User: Here are an antibody Fv and its target, a helix-turn-helix domain-containing protein from Oscillospiraceae.

Target: MKFYEINGKRNLCGDRIREARQKRRLSQSDLCKLLQLRGIMVERDVISRMESGSRIVTDFEAVAIAEVLEVPVLWLLGKE

Starting design: VH: EVQLLESGGGLVQPGGSLRLSCAASGFTFDISTMNWVRQAPGKGLEWVSSISPGGSKTYYADSVKGRFTISRDNSKNTLYLQMNSLRAEDTAVYYCAGYDLKRDMDVWGQGTTVTVSS VL: DIQMTQSPSSLSASVGDRVTITCRSSQRILNGLNWYQQKPGKAPKLLIFVASKLHSGVPSRFRGSGSETDFTLTISGLQPEDSATYYCQQGFTYPKTFGGGTKVEIK

Co-folded model of the target and the binder:
Amino acid sequence: MKFYEINGKRNLCGDRIREARQKRRLSQSDLCKLLQLRGIMVERDVISRMESGSRIVTDFEAVAIAEVLEVPVLWLLGKE
Amino acid sequence: EVQLLESGGGLVQPGGSLRLSCAASGFTFDISTMNWVRQAPGKGLEWVSSISPGGSKTYYADSVKGRFTISRDNSKNTLYLQMNSLRAEDTAVYYCAGYDLKRDMDVWGQGTTVTVSS
Amino acid sequence: DIQMTQSPSSLSASVGDRVTITCRSSQRILNGLNWYQQKPGKAPKLLIFVASKLHSGVPSRFRGSGSETDFTLTISGLQPEDSATYYCQQGFTYPKTFGGGTKVEIK
Repeated sequence: MKFYEINGKRNLCGDRIREARQKRRLSQSDLCKLLQLRGIMVERDVISRMESGSRIVTDFEAVAIAEVLEVPVLWLLGKE
Repeated sequence: EVQLLESGGGLVQPGGSLRLSCAASGFTFDISTMNWVRQAPGKGLEWVSSISPGGSKTYYADSVKGRFTISRDNSKNTLYLQMNSLRAEDTAVYYCAGYDLKRDMDVWGQGTTVTVSS
Repeated sequence: DIQMTQSPSSLSASVGDRVTITCRSSQRILNGLNWYQQKPGKAPKLLIFVASKLHSGVPSRFRGSGSETDFTLTISGLQPEDSATYYCQQGFTYPKTFGGGTKVEIK
């Protein structure tokens, strides 16, 4: 049941996505639109689940998120 | 009303320089990625450059890399394109464009014309 | 760089027709394909983003489909005001690139 979970999370970056988004004063809907404009087909509720850690964030999603939020990819992944 | 307005176009000799400006009014400028797109007479659209909302990331088409510099001043709601070493093939209408996240709308200026000829 | 090959380069159709424009990318771009409409003397307008989502205010007769490398813009029930040039554009990776355009004329 928890094959893809580490400490109850399905991704490494959810908390940092939220932090970086909030520092930029962007809503989850704003982030959703930025990702869609970059060709990542996600909806607002998907952003919420990424941030809570209940949804996997793929490597190409993480790279796009880091780009649009203007943060280093390693920081987003918790390695800085 | 939301508006992007380009200025700074004109006639210039090959090897010359121009600086384009794009003034935003009513547009949520400081959270939007901004772009320059050009269109040569009778030709299609060509993406030229993009800049992130904070200005920390800049991107260029190969055809302009090293010659053009995109920048922005969020305190003045203004986007810039510094064009150096201009060539005849840079002759085009230059549009600034961005997506207004708060208004959920795509916004383009009317364009400014750059003509590079002897 | 990703090349976008758009076809046809032009077409002529009657009011009420179904028109199909195709766009092919040289590399996989997932759903990172936008469609723009440009009328003579005007700036382009966004029609479709992420291959298939209609931009706000775009009539429902416009439909985007496809993914990865093969994309289609369909206009069902062509109207006189749809006379324009249509461009696809990949925004998935930099540098962003446009297709060559498709001029749609009304007979």

With each chain numbered sequentially, how does the antibody sit?

Expert: All structures and binding changes here are computed, not measured. Heavy-chain Tyr99, Leu101, Lys102 and Asp104 lie along the target helix bearing Asp30, Lys33, Leu34 and Leu37, while heavy-chain Ser52, Gly54 and Ser56 hydrogen-bond to target Glu70. The light chain covers target Gln36, Arg38, Gly39, Met41, Glu43 and Phe60.

User: Do heavy-chain L101I and light-chain F49Y make this a better binder?

Expert: Yes, the prediction improves, and this mutant becomes the parent. Heavy-chain Ile101 keeps leucine's contacts with target Asp30, Lys33 and Leu34. Light-chain Tyr49 extends its reach from target Gln36 to Lys33 and Leu37. Heavy-chain Tyr99 and Lys102 gain hydrogen bonds to target Lys33 and the Arg25 backbone, although contacts with target Leu26 and Phe60 lapse. Neither change can be credited alone.

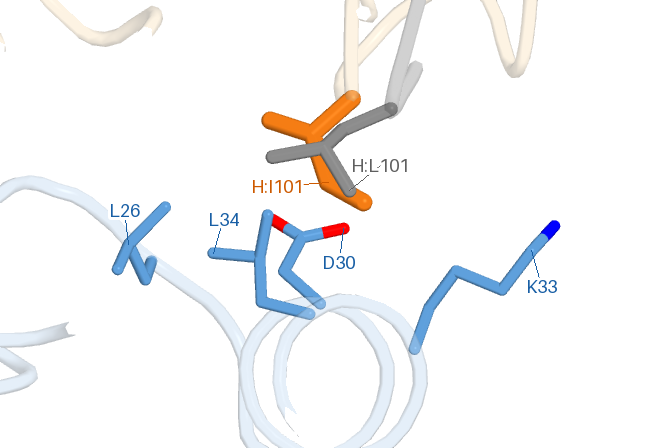
Heavy-chain L101I, old side chain gray and new orange, with target Leu26, Asp30, Lys33 and Leu34 in blue. Only one of the repeated predictions is pictured each time, with dashes for its possible hydrogen bonds; a bond that most other predictions lack is treated as absent in the text.

User: What is the net effect of heavy-chain D30T and S52D with light-chain Y49R?

Expert: A large predicted loss, with no reliable placement on the target. Heavy-chain Asp30 has no steady contact to lose, but Asp52 would put an acid where serine bonds to target Glu70. Light-chain Arg49 would bring positive charge near target Lys33. Repulsion is plausible at both sites.

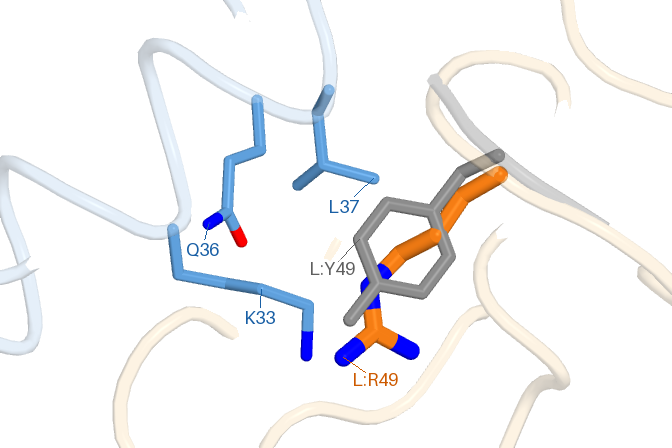
Light-chain Y49R laid onto the parent's pose, near target Lys33, Gln36 and Leu37.

User: Is heavy-chain P53E with light-chain Y49R and Y94W bad news for binding?

Expert: Yes, predicted binding suffers and the antibody shifts. Heavy-chain Glu53 loses proline's contact with target Glu70, and light-chain Arg49 loses the ring's contacts with target Lys33, Gln36 and Leu37. Light-chain Trp94 finds no steady partner where tyrosine grazes target Arg38 and Glu67. Like charges may again contribute.

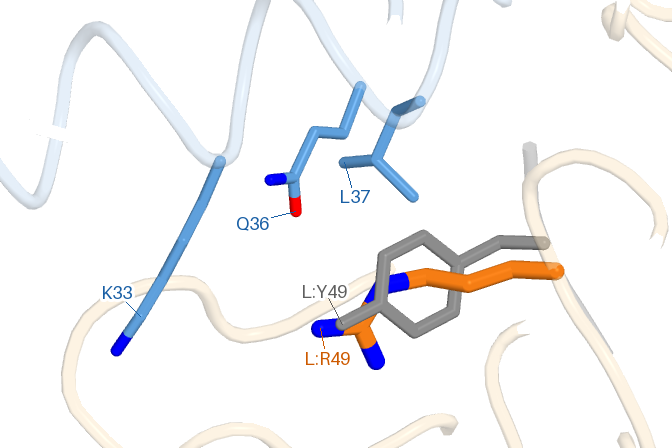
Light-chain Y49R with target Lys33, Gln36 and Leu37.

User: If we swap in heavy-chain P53S, does the antibody hold on any differently?

Expert: Yes, it is predicted to hold better, making this the parent. Proline only rests against target Glu70, whereas serine hydrogen-bonds to it through both side chain and backbone, and also to target Arg24. The new hydroxyl and freed backbone NH apparently outweigh the bonds that heavy-chain Ser52 and Ser56 lose to that glutamate.

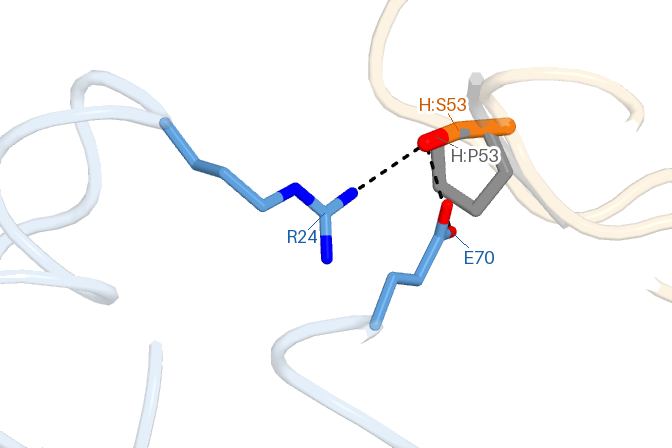
Heavy-chain P53S with target Arg24 and Glu70.

User: Label light-chain Y49F as gain, loss or neutral.

Expert: Neutral in the prediction, so tyrosine stays. Both rings lie against target Lys33, Gln36 and Leu37, suggesting that the hydroxyl adds little.

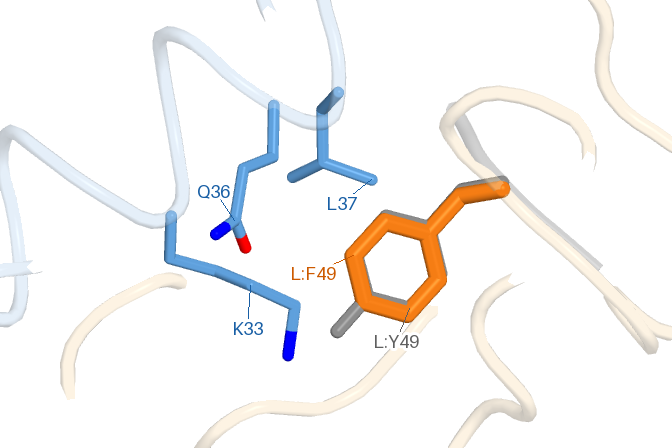
Light-chain Y49F with target Lys33, Gln36 and Leu37.

User: Do heavy-chain I101Y and D104S with light-chain F92W improve the binder?

Expert: No, it is predicted to be far worse. Heavy-chain Tyr101 trades target Lys33 for Leu26, and Ser104 gives up the salt bridge to that lysine. Heavy-chain Tyr99 and Lys102 lose their polar bonds too. Light-chain Trp92 keeps its backbone bond to target Arg38 and adds contact with Gly39 and Ile40, which apparently cannot offset the disrupted network.

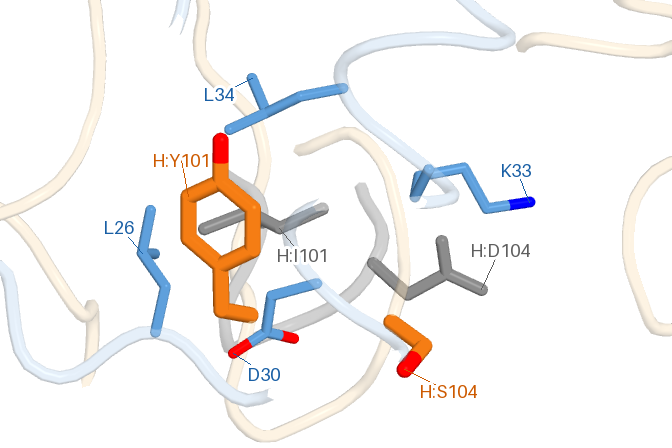
Heavy-chain I101Y and D104S with target Leu26, Asp30, Lys33 and Leu34.

User: What is the net effect of heavy-chain Y99E and light-chain G91Y?

Expert: A large computed loss, leaving the binding position uncertain. Heavy-chain Glu99 removes the ring that bonds to target Lys33 and covers Leu37. Light-chain Tyr91 may crowd the spot where glycine skims target Arg38.

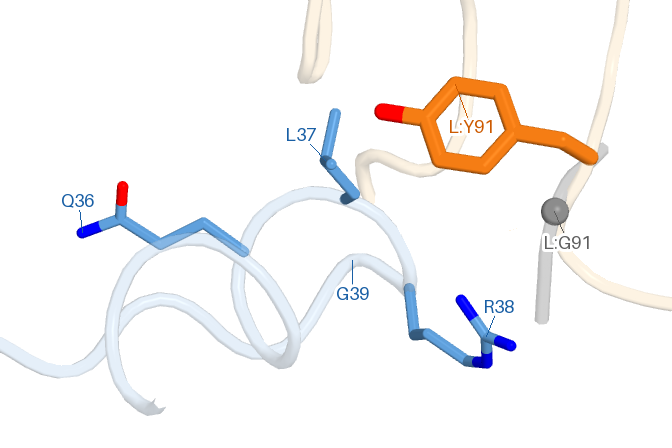
Light-chain G91Y with target Gln36, Leu37, Arg38 and Gly39.

User: Is heavy-chain Y99F with light-chain G91E and Y94L bad news?

Expert: Yes, predicted binding falls sharply. Heavy-chain Phe99 still touches target Lys33 and Leu37 but loses the hydrogen bond. Light-chain Glu91 only brushes target Leu37 and Arg38, so its charge may be buried without a partner. Light-chain Leu94 loses a faint contact with target Glu67.

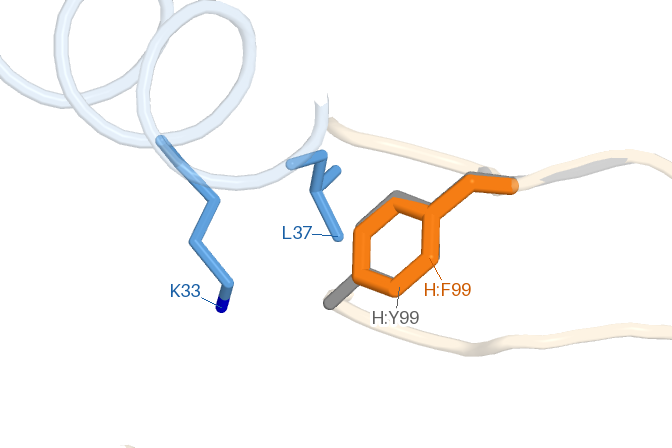
Heavy-chain Y99F with target Lys33 and Leu37.

User: With light-chain K53W and K96H, does the hold change?

Expert: Yes, the modelled hold weakens. Light-chain Trp53 keeps target Gln36 and reaches Met41 but forfeits the salt bridge to Glu43. Light-chain His96 eases a like-charge encounter with target Arg38, yet that relief seems too small to compensate.

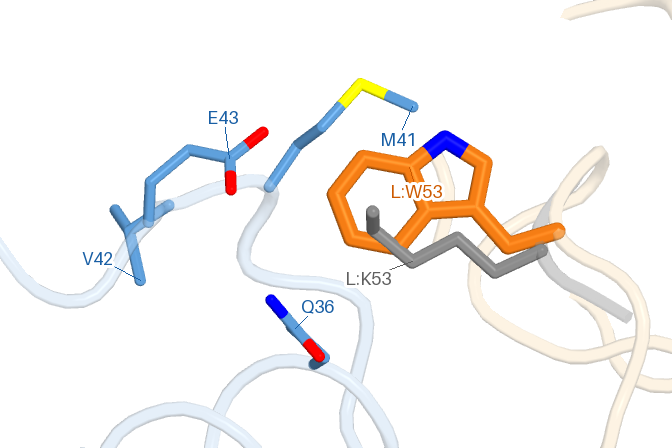
Light-chain K53W with target Gln36, Met41, Val42 and Glu43.

User: Gain, loss or neutral for heavy-chain D104E with light-chain G91L?

Expert: A predicted loss. Heavy-chain Glu104 keeps the charge but hardly meets target Lys33, so the salt bridge probably depends on aspartate's length. Light-chain Leu91 gains a backbone hydrogen bond to target Arg38, though its bulk may carry a cost.

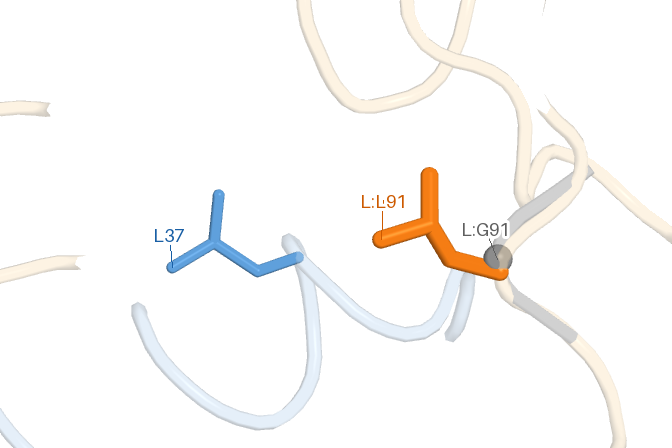
Light-chain G91L with target Leu37.

User: Does heavy-chain Y99F alone make a better binder?

Expert: No, a worse one by prediction. The ring still lies against target Lys33 and Leu37, but the hydrogen bond to the lysine disappears. This isolates the hydroxyl as useful here.

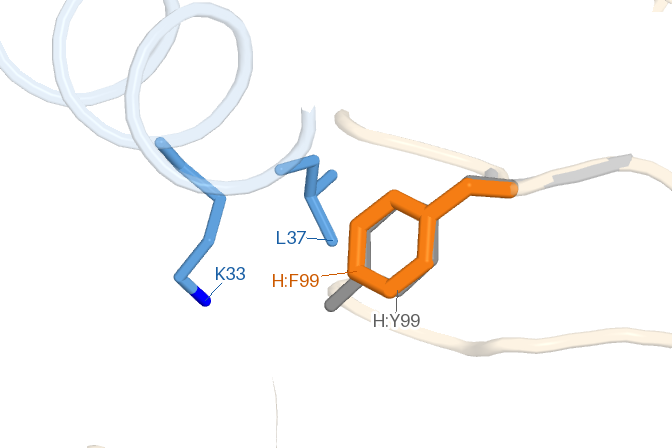
Heavy-chain Y99F with target Lys33 and Leu37.

User: What is the net effect of heavy-chain G54N and light-chain V50R?

Expert: A net predicted loss. Heavy-chain Asn54 adds a side-chain hydrogen bond to target Glu70. Light-chain Arg50 keeps valine's contacts, bonds to the target's Val42 backbone and pairs with Glu43, while light-chain Lys53 loses target Glu43 and Gln36. The arginine may merely displace an existing partner, but the contacts don't fully explain the drop.

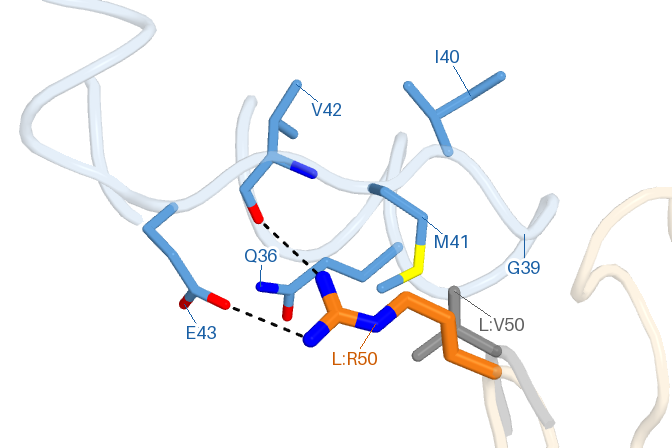
Light-chain V50R with target Gln36, Gly39, Ile40, Met41, Val42 and Glu43.

User: Are heavy-chain I31E and light-chain G32P bad news?

Expert: Yes, predicted binding drops steeply, and no dependable complex emerges. In the parent, heavy-chain Ile31 bonds through its backbone to target Arg24, and light-chain Gly32 grazes target Gly39. Proline might distort that light-chain loop, but the cause is unresolved.

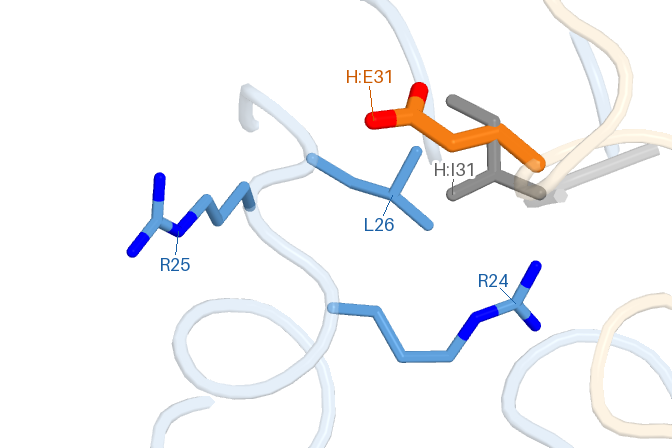
Heavy-chain I31E with target Arg24, Arg25 and Leu26.

User: If we swap in light-chain G32T, N34L and Y49I, does it hold differently?

Expert: Yes, it is expected to hold far less well. Light-chain Thr32 gains contact with target Arg38 and Gly39, but light-chain Leu34 loses a faint touch on target Leu37. Light-chain Ile49 retains only that leucine, and light-chain Lys53 loses its salt bridge to target Glu43. Removing the broad ring plausibly contributes.

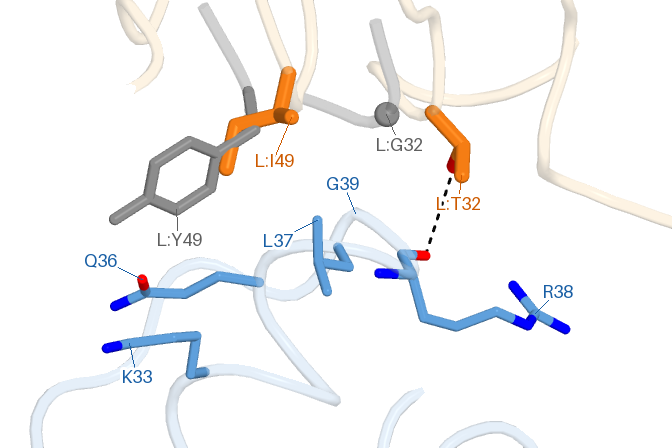
Light-chain Y49I and G32T with target Lys33, Gln36, Leu37, Arg38 and Gly39.

User: How would you label heavy-chain S52P and R103N with light-chain G91A?

Expert: A predicted gain, and the new parent. Light-chain Ala91 settles against target Arg38, which glycine only skims. Heavy-chain Pro52 keeps serine's contact with target Glu70 and may stiffen its loop. Heavy-chain position 103 has no steady contact before or after. A methyl filling a small gap is plausible, but no change is isolated.

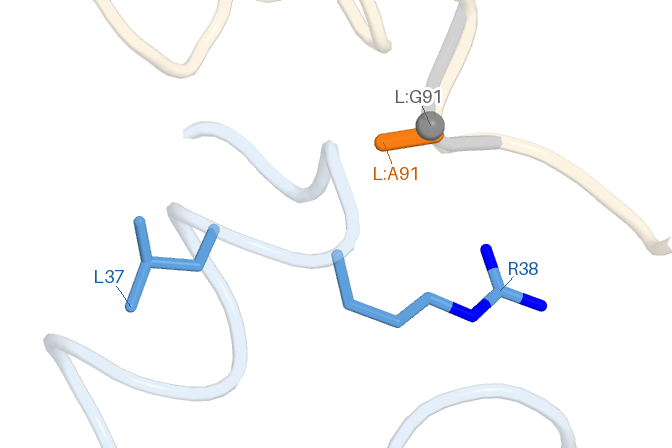
Light-chain G91A with target Leu37 and Arg38.

User: Does heavy-chain Y99R make it a better binder?

Expert: No, the prediction is far worse and gives no trustworthy arrangement. Arginine replaces the ring that bonds to target Lys33 and covers Leu37, probably setting positive charge against both a lysine and a hydrophobic patch.

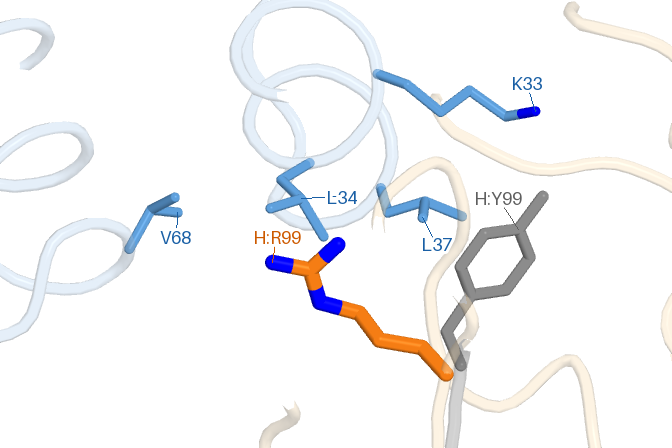
Heavy-chain Y99R laid onto the parent's pose, near target Lys33, Leu34, Leu37 and Val68.

User: What is the net effect of light-chain N31F?

Expert: Essentially none is predicted, so asparagine stays. Both side chains rest against target Met41, and the ring finds no new partner.

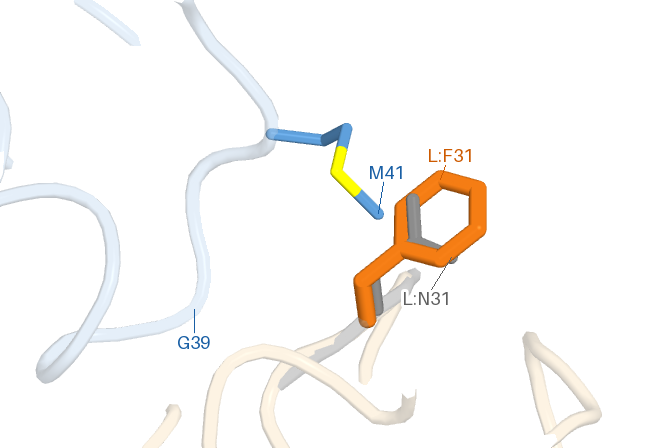
Light-chain N31F with target Gly39 and Met41.

User: Is heavy-chain I31V with light-chain N31R and K53I bad news?

Expert: Yes, modelled binding suffers. Heavy-chain Val31 loses the backbone bond to target Arg24, while light-chain Arg31 keeps target Met41. Light-chain Ile53 also reaches that methionine but abandons target Gln36 and Glu43. As with tryptophan there, hydrophobic contact seems a poor exchange for the salt bridge.

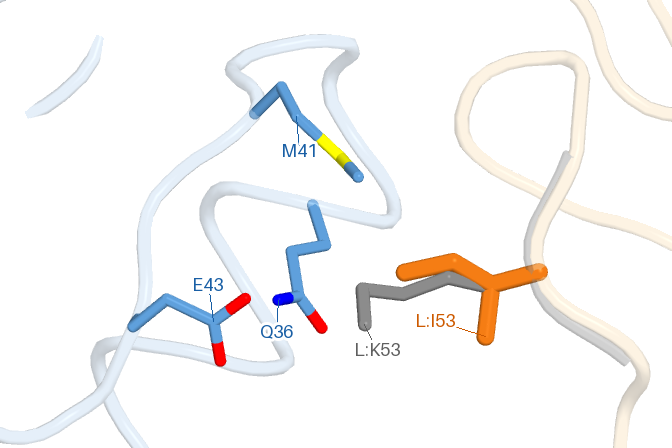
Light-chain K53I with target Gln36, Met41 and Glu43.

User: Which design comes out best?

Expert: The one carrying heavy-chain S52P, P53S, L101I and R103N with light-chain F49Y and G91A. It is predicted to bind far better than the start, with a confidently modelled interface.

Final design: VH: EVQLLESGGGLVQPGGSLRLSCAASGFTFDISTMNWVRQAPGKGLEWVSSIPSGGSKTYYADSVKGRFTISRDNSKNTLYLQMNSLRAEDTAVYYCAGYDIKNDMDVWGQGTTVTVSS VL: DIQMTQSPSSLSASVGDRVTITCRSSQRILNGLNWYQQKPGKAPKLLIYVASKLHSGVPSRFRGSGSETDFTLTISGLQPEDSATYYCQQAFTYPKTFGGGTKVEIK

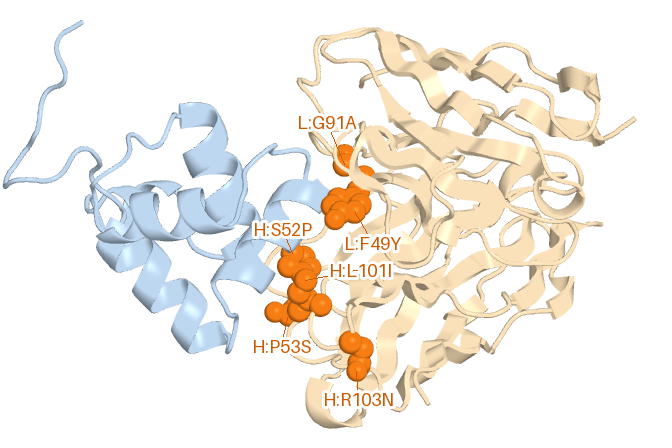
The final complex, target pale blue and binder pale orange, with side chains that differ from the start as orange spheres.

User: What does this target want from a binder?

Expert: The predictions favor a close fit along the target's Asp30 to Arg38 helix. Target Lys33 takes a hydrogen bond from heavy-chain Tyr99, whose ring also covers target Leu37, and a salt bridge from the short heavy-chain Asp104. Heavy-chain Ile101 supplies aliphatic contact, and Lys102 pairs with target Asp30. Light-chain position 49 suits tyrosine or phenylalanine, and 91 appears to suit a small residue such as alanine.

At the edges, the predictions favor heavy-chain Ser53 bonding to target Arg24 and Glu70, and light-chain Lys53 pairing with target Glu43. They argue against arginine near target Lys33, acids near target Glu70, bulk at light-chain position 91, and trading established salt bridges for extra surface contact, though most of these warnings come from mutants with several changes.